The target is a PBt10-like protein from Bacillus: MLLKQFKEILEKGAIPIDQSDKLGKSLRQFDEIQYKNETYIIVWHPIYNEFVGSHESGNWISQTDLHKSVWIKNLKDSFV

The starting binder is a nanobody, numbered sequentially along its chain: QVQLVESGGGLVQAGGSLRLSCGASGTGFLPLRMGWYRQASGKQRELVASIERNGTTIYADSVKGRFTISRDNAKNTVYLQMNSLKPEDTAVYYCKALVLSGADVSYYWGQGTQVTVSS

The two are predicted to dock like this:
Amino acid sequence: MLLKQFKEILEKGAIPIDQSDKLGKSLRQFDEIQYKNETYIIVWHPIYNEFVGSHESGNWISQTDLHKSVWIKNLKDSFV
Amino acid sequence: QVQLVESGGGLVQAGGSLRLSCGASGTGFLPLRMGWYRQASGKQRELVASIERNGTTIYADSVKGRFTISRDNAKNTVYLQMNSLKPEDTAVYYCKALVLSGADVSYYWGQGTQVTVSS
Repeated sequence: MLLKQFKEILEKGAIPIDQSDKLGKSLRQFDEIQYKNETYIIVWHPIYNEFVGSHESGNWISQTDLHKSVWIKNLKDSFV
Repeated sequence: QVQLVESGGGLVQAGGSLRLSCGASGTGFLPLRMGWYRQASGKQRELVASIERNGTTIYADSVKGRFTISRDNAKNTVYLQMNSLKPEDTAVYYCKALVLSGADVSYYWGQGTQVTVSS
């Protein structure tokens, strides 16, 4: 997949990330998740080339730790 | 860059009403969640109400039944109708938006608008 094509797919959103939360829920780009009493949003990290949980503070959780989270909702599913 | 601009704050007597507005301006963005927080002098900022793009709402218990949040997606604007105001509602009210731009999400805050409820 060409880098430009991947960026276009990311901007359209909600890509499955081949991971599940701790309850077995399949995770996607732009999922809102709970981890250690904080809320994160799953986004692509262009430097590490992986999906991470991003926090408002600038903190993040790595892709390998996403299975410890609990899914809340997908932000793209909020469209009317 | 996204800018949030609040309006509608002011001085009102207890039992009165105010309507706050917050418009999001800029290019290449989509507001997903918009909401209102407030901070009374000497207290921590607290959620008042939030609304998702599909209209789903959350209210703080202290304002439920008195405040109504709504949004106009075509104008990227969120409103807070505040009825039956009490002196305890006196605070600076801040607009907050969770915004999608490209593949990234970001949080933005407005500058705040003062609401003062006199007895």

All structures here, and all increases, decreases and neutral effects, are computed rather than measured.

## Round 1: V105L

Problem: Is the binder swap V105L, in CDR3, predicted to reduce affinity for the target?

Solution: Yes, sharply. V105 packs against target F30 and I41, whereas leucine touches target I41 and S54. The binder shifts, losing contacts that include its W109 hydrogen bond to target E56. The longer side chain probably fits this pocket poorly. The starting design stays.

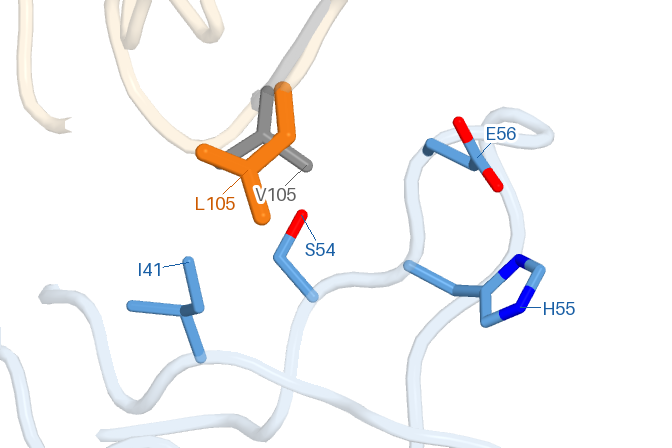
V105L near target I41, S54 and E56, with the old binder overlaid on the new pose (old side chain gray, new orange, target residues blue). Each close-up shows one of several predicted models, with close polar atoms joined by dashes; the discussion ignores those that don't recur across predictions.

## Round 2: L30W, R33N, N54L

Problem: Do L30W and R33N in CDR1, with N54L in CDR2, improve predicted binding, or are they a liability?

Solution: They are a severe liability. Originally L30 touches target F79, R33 forms a salt bridge with target E32, and N54 lies against target S78 and V80. The variant cannot be placed reliably, so no single swap can be blamed.

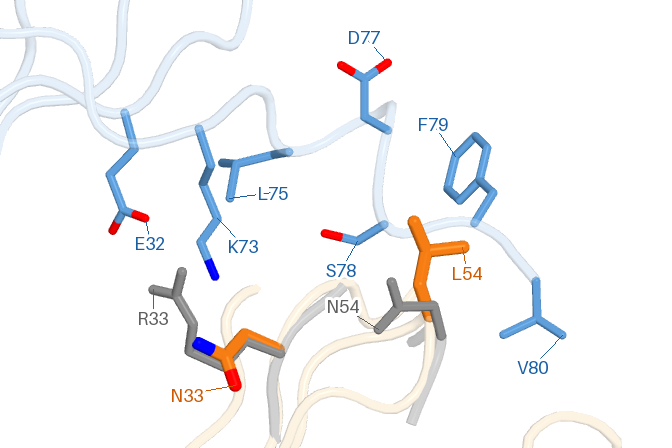
N54L and R33N overlaid on the earlier pose, near target E32, K73, S78 and V80.

## Round 3: R33Y, R53S, Y107P

Problem: Would you keep or drop a variant with R33Y, R53S in CDR2 and Y107P in CDR3?

Solution: Drop it; predicted binding suffers badly. No dependable pose emerges. The swaps remove the charge that pairs with target E32, shorten a side chain resting on target F79, and take away the ring against target I41 and E56. Any of these could matter.

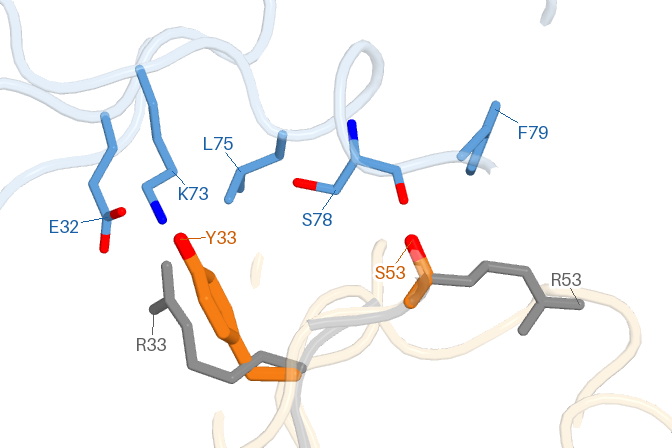
R33Y and R53S overlaid on the earlier pose, near target E32, K73 and F79.

## Round 4: T57A

Problem: Is the T57A variant, in CDR2, expected to bind more tightly than the best design so far?

Solution: No, predicted binding is essentially unchanged. Neither threonine nor alanine makes lasting contact with the target, which probably explains the indifference. T57 stays.

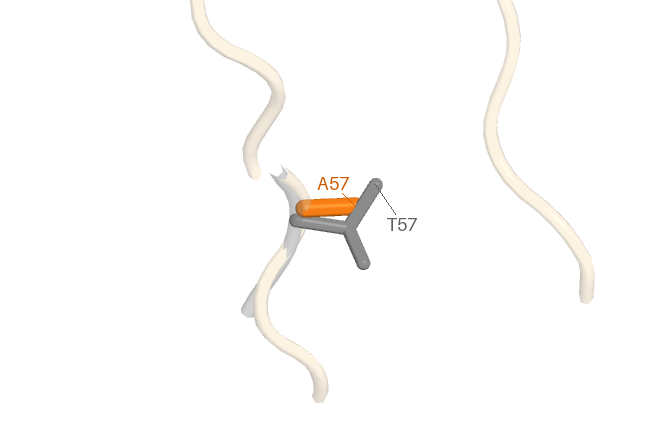
T57A, with no target residue close enough to draw.

## Round 5: L32I, N54G, A103Y

Problem: Do L32I in CDR1, N54G and A103Y in CDR3 reduce the binder's predicted affinity?

Solution: No, they raise it, and all three are carried forward. I32 touches target L75 and F79, as leucine did. G54 gives up a backbone hydrogen bond to target S78 and only grazes S78 and V80. Y103 keeps alanine's contacts with target L10 and E11 and adds K7 and W44. The ring's broader reach is a plausible source of the gain, though this round does not isolate it.

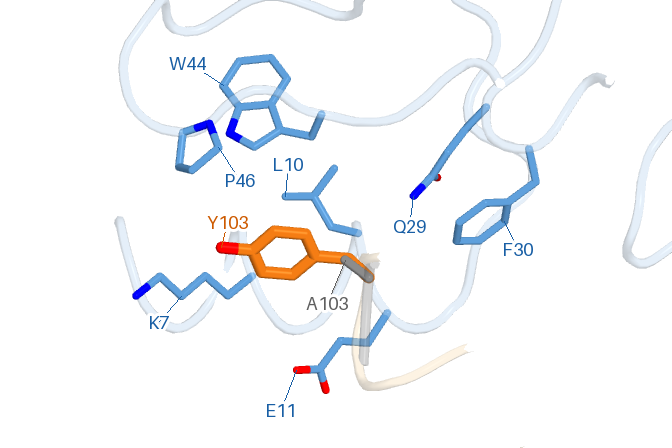
A103Y near target K7, L10, E11 and W44.

## Round 6: L30I

Problem: Does L30I improve modelled binding, or is it a liability?

Solution: Neither; it is about neutral. Both side chains rest on target F79, and their matching size and hydrophobicity seem to make them interchangeable here. L30 stays.

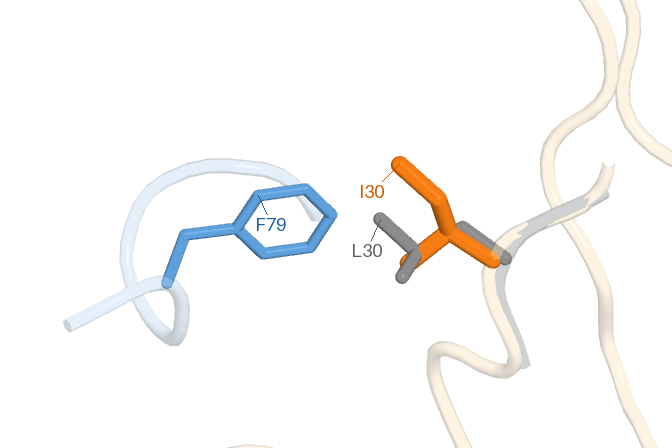
L30I beside target F79.

## Round 7: L30F, L98N, G102Q

Problem: Would you keep or drop L30F combined with the CDR3 swaps L98N and G102Q?

Solution: Drop it; computed binding falls steeply, and the pose becomes uncertain. Before the swaps, L30 touches target F79, G102 skims target E11, and L98 packs against target I41 and L75. A polar asparagine may be unwelcome on that hydrophobic pair, but the other swaps could also contribute.

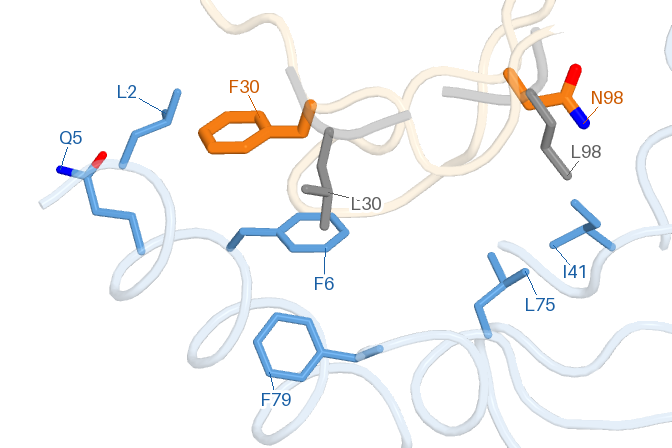
L30F and L98N near target F6, I41, L75 and F79.

## Round 8: R33H, E52M, V105F

Problem: With R33H, E52M in CDR2 and V105F, is the binder predicted to hold the target more tightly than the best design so far?

Solution: No; predicted binding is far weaker, with no trustworthy placement. The swaps disturb two salt bridges, binder R33 to target E32 and binder E52 to target K73. They also put a large ring where valine fits against target F30 and I41. Their effects cannot be separated.

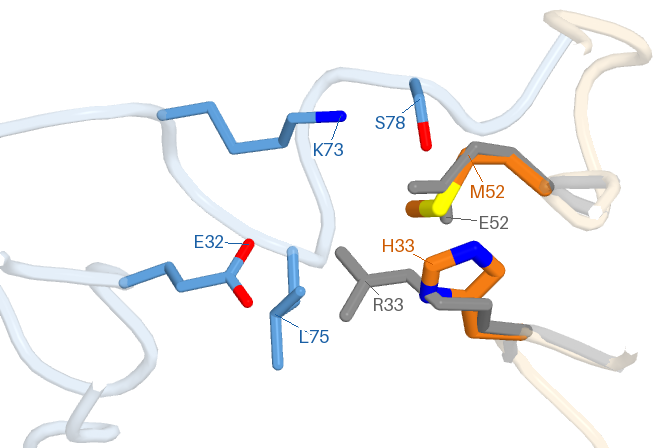
R33H and E52M overlaid on the earlier pose, near target E32 and K73.

## Round 9: I32F

Problem: Is I32F expected to reduce affinity?

Solution: Yes, it reduces it. Phenylalanine still touches target L75 and F79, but binder L30 loses target F79 and binder L98 loses target L75. The ring appears to displace its neighbours, and new contacts with target K76 and V43 elsewhere do not compensate.

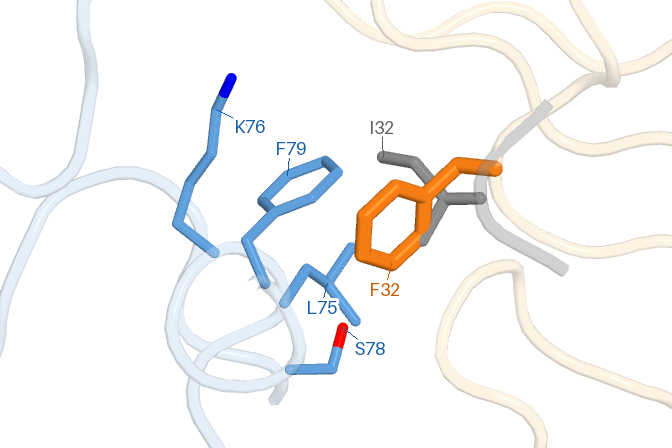
I32F near target L75 and F79.

## Round 10: G54K, L100Y, V105M

Problem: Do G54K and the CDR3 swaps L100Y and V105M help predicted binding, or are they a liability?

Solution: They are a major liability. K54 touches target S78. Y100 keeps leucine's contact with target F30, reaches F79, and hydrogen-bonds to target K76 and the E11 backbone. M105 adds target L75 and F79 to valine's contacts. However, binder Y103 leaves target W44, and binder W109 loses its bond to target E56. Those losses may matter, but the contacts do not readily explain so large a decline.

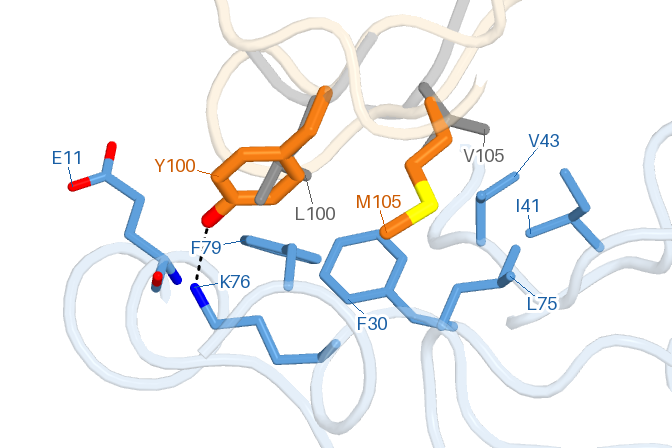
V105M and L100Y near target E11, F30, I41, L75, K76 and F79.

## Round 11: Y107P

Problem: Would you keep or drop Y107P on its own?

Solution: Drop it; predicted binding suffers greatly. Tyrosine covers target I41 and E56, while proline reaches only E56, and the binder moves. Losing the ring, restricting the backbone, or both may be responsible. This swap could also have contributed in round 3.

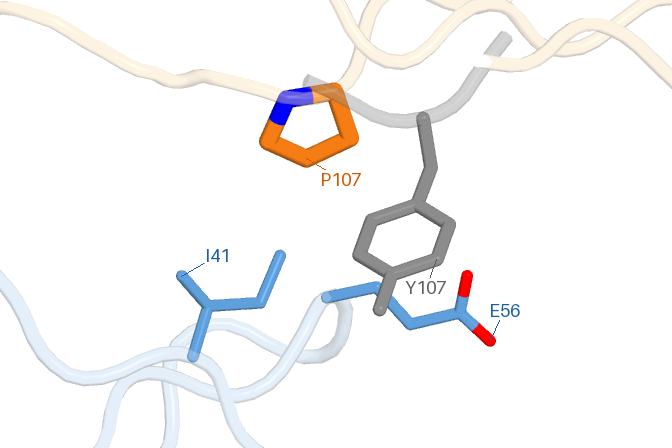
Y107P near target I41 and E56.

## Round 12: L30V, G54D, L98I

Problem: Does the variant with L30V, G54D and L98I bind more tightly in the model than the best design so far?

Solution: No; modelled binding is weaker. V30 only brushes target F79, D54 loses glycine's faint contact with target S78 and V80, and I98 no longer holds target I41 or L75. Leucine's reach may matter at binder positions 30 and 98, although neither swap is isolated.

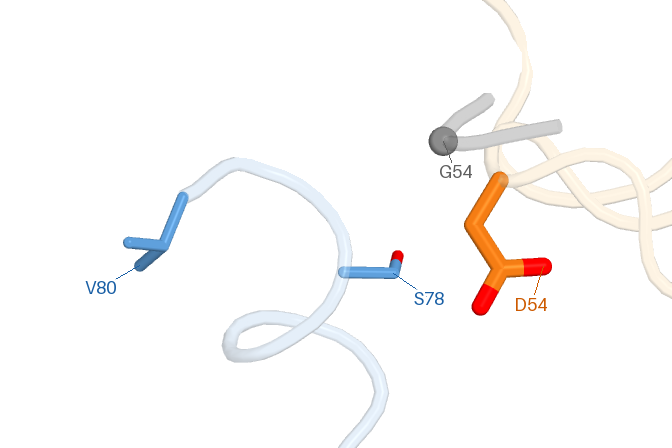
G54D near target S78 and V80.

## Round 13: Y103D

Problem: Does Y103D lower the binder's computed affinity?

Solution: Yes, it lowers it. Of tyrosine's target partners, K7, L10, E11 and W44, aspartate retains only L10. It covers less surface and may also be repelled by target E11. This supports a role for tyrosine in round 5 without proving it.

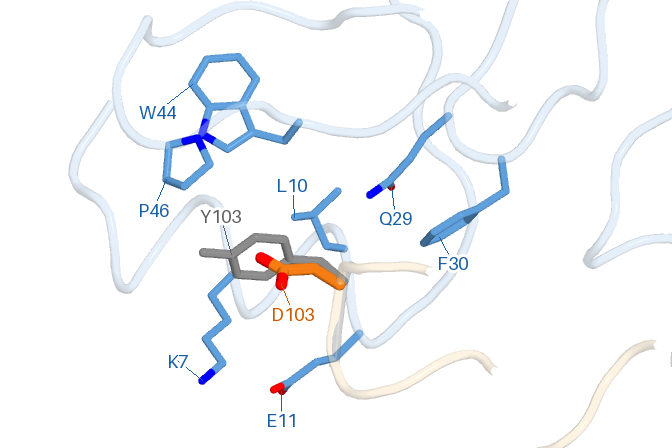
Y103D near target K7, L10, E11 and W44.

## Round 14: L30R, E52L, L100V

Problem: Are L30R, E52L and L100V predicted to be an improvement or a liability?

Solution: They are a serious liability, and no convincing complex forms in the model. The swaps put a charge where leucine meets target F79, remove the salt bridge to target K73, and shorten the side chain on target F30. Each is a possible cause.

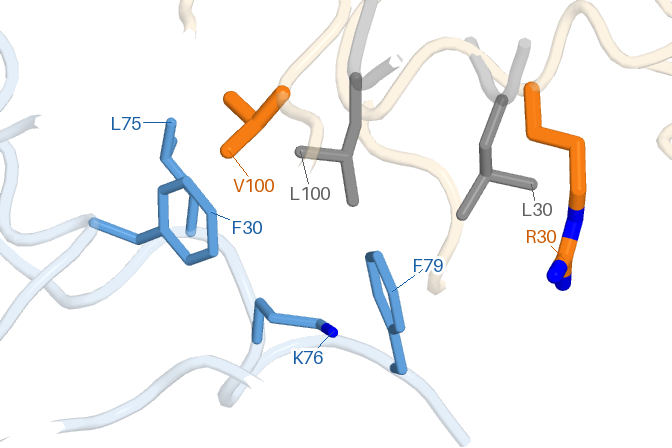
L100V and L30R overlaid on the earlier pose, near target F30 and F79.

## Round 15: R53Y

Problem: Would you keep the R53Y variant or drop it?

Solution: Keep it; predicted binding improves, making this the best design so far. Arginine touches only target F79. Tyrosine packs against target L3 as well and forms a backbone hydrogen bond with target S78. The binder shifts so that its L30 reaches target L3 and F6 and its E52 bonds to target S78, while contacts such as binder Y103 with target K7 disappear. An aromatic ring seems to suit this hydrophobic patch better than a charged side chain.

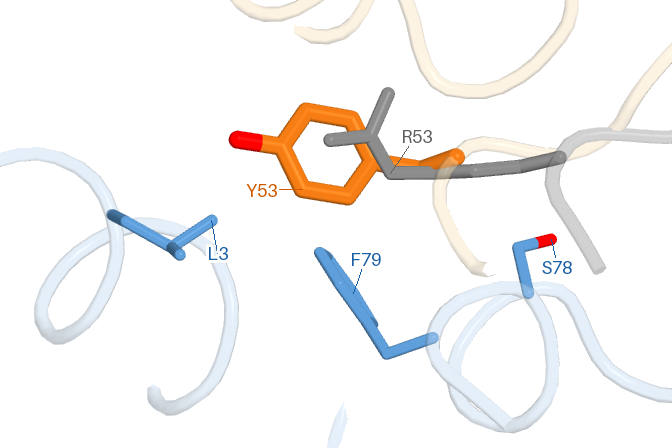
R53Y near target L3, S78 and F79.

## Round 16: F29H

Problem: Is the F29H variant, in CDR1, predicted to bind more tightly than the best design so far?

Solution: No; predicted binding is weaker. F29 only grazes target F6, and histidine makes no stable contact. Yet the pose changes, undoing the new contacts of binder L30 and E52 from round 15. F29 may help indirectly, by supporting the loop's position.

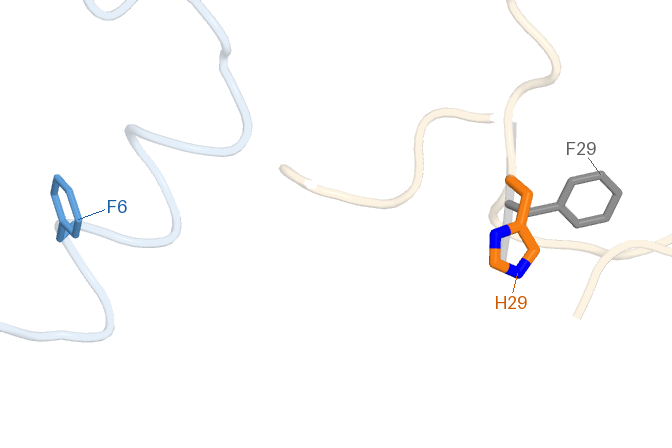
F29H near target F6.

## Round 17: L30A, G54V, L98Y

Problem: Are L30A, G54V and L98Y expected to reduce affinity?

Solution: Yes, greatly. A30 loses target L3 and F6 and scarcely reaches F79, while Y98 keeps target I41 but loses L75. V54 retains the backbone bond glycine now makes to target S78 and adds packing on S78, F79 and V80. The binder shifts, and its Y53 leaves target L3. Lost hydrophobic packing probably outweighs the gains, though no one swap can be singled out.

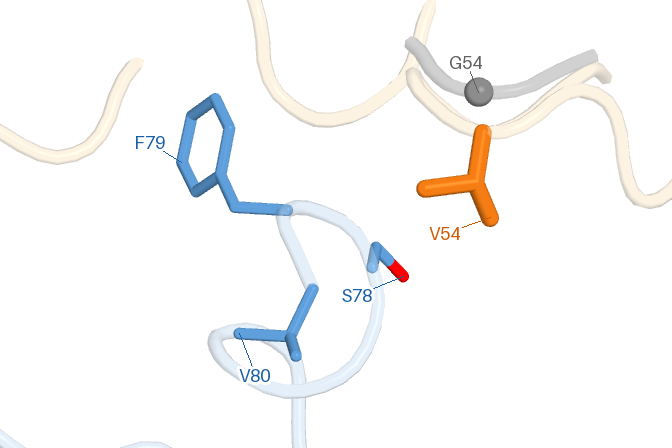
G54V near target S78, F79 and V80.

## Round 18: R33L

Problem: Does R33L alone improve predicted binding, or is it a liability?

Solution: It is a severe liability, leaving no reliable pose. Arginine pairs with target E32 despite lying near the positive target K73, and leucine cannot make that salt bridge. This single swap suggests that the bridge anchors the binder, which fits rounds 2, 3 and 8.

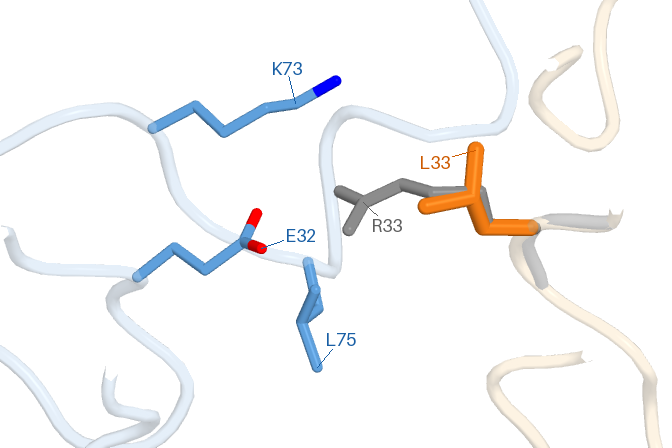
R33L overlaid on the earlier pose, near target E32, K73 and L75.

## Round 19: R33Y, G102N, Y103W

Problem: Would you keep or drop R33Y combined with G102N and Y103W?

Solution: Drop it; predicted binding is far worse, and the placement is again uncertain. Beforehand, G102 skims target F6 and I9, and Y103 rests on target I9. Losing the salt bridge to target E32 could account for the result, so little can be concluded about the other two swaps.

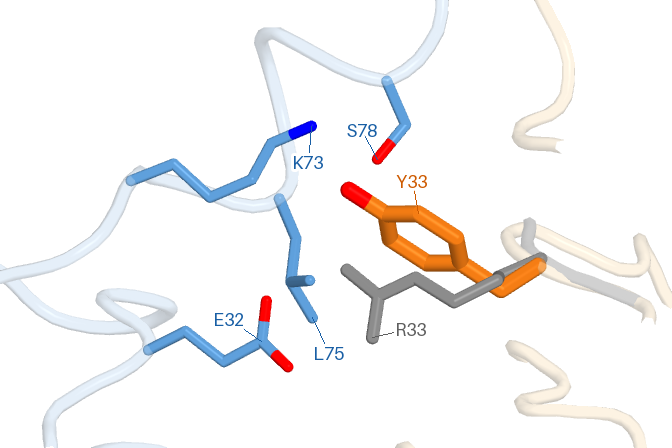
R33Y overlaid on the earlier pose, near target E32 and K73.

## The final design

The best design overall comes from round 15 and carries L32I, R53Y, N54G and A103Y. It is predicted to bind far better than the start, with a confidently modelled interface.

Its sequence is: QVQLVESGGGLVQAGGSLRLSCGASGTGFLPIRMGWYRQASGKQRELVASIEYGGTTIYADSVKGRFTISRDNAKNTVYLQMNSLKPEDTAVYYCKALVLSGYDVSYYWGQGTQVTVSS

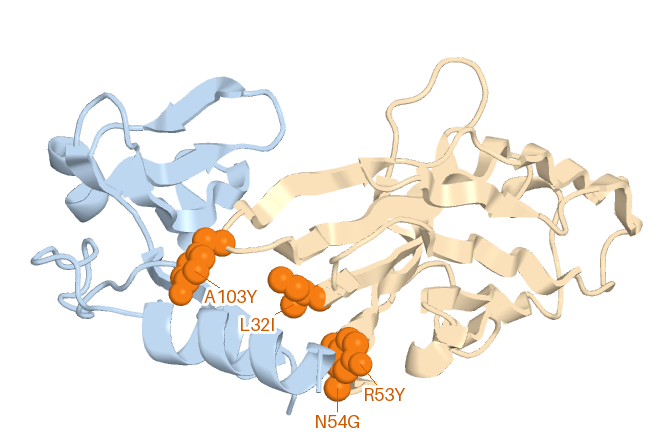
The final complex, with the target pale blue, the binder pale orange and side chains that differ from the start as orange spheres.

The predictions favor a binder that combines polar anchors with well-fitted hydrophobic side chains. Binder R33 opposite target E32 is the best-supported anchor. Binder E52 pairs with target K73, and binder K96 and W109 engage target E56, though none of these three is swapped alone.

On the target's L3, F6 and F79 patch, the predictions favor leucine at binder position 30 and tyrosine at 53, with F29 nearby. The binder backbone at 53 and 54 bonds to target S78. In CDR3, binder L98, V105 and Y107 together cover target F30, I41 and L75, while binder L100 and Y103 lie against the target helix around I9.

The predictions argue against removing the charge at binder position 33, putting a bulky ring at 32, lengthening valine at 105, or introducing histidine at 29, aspartate at 103 or proline at 107.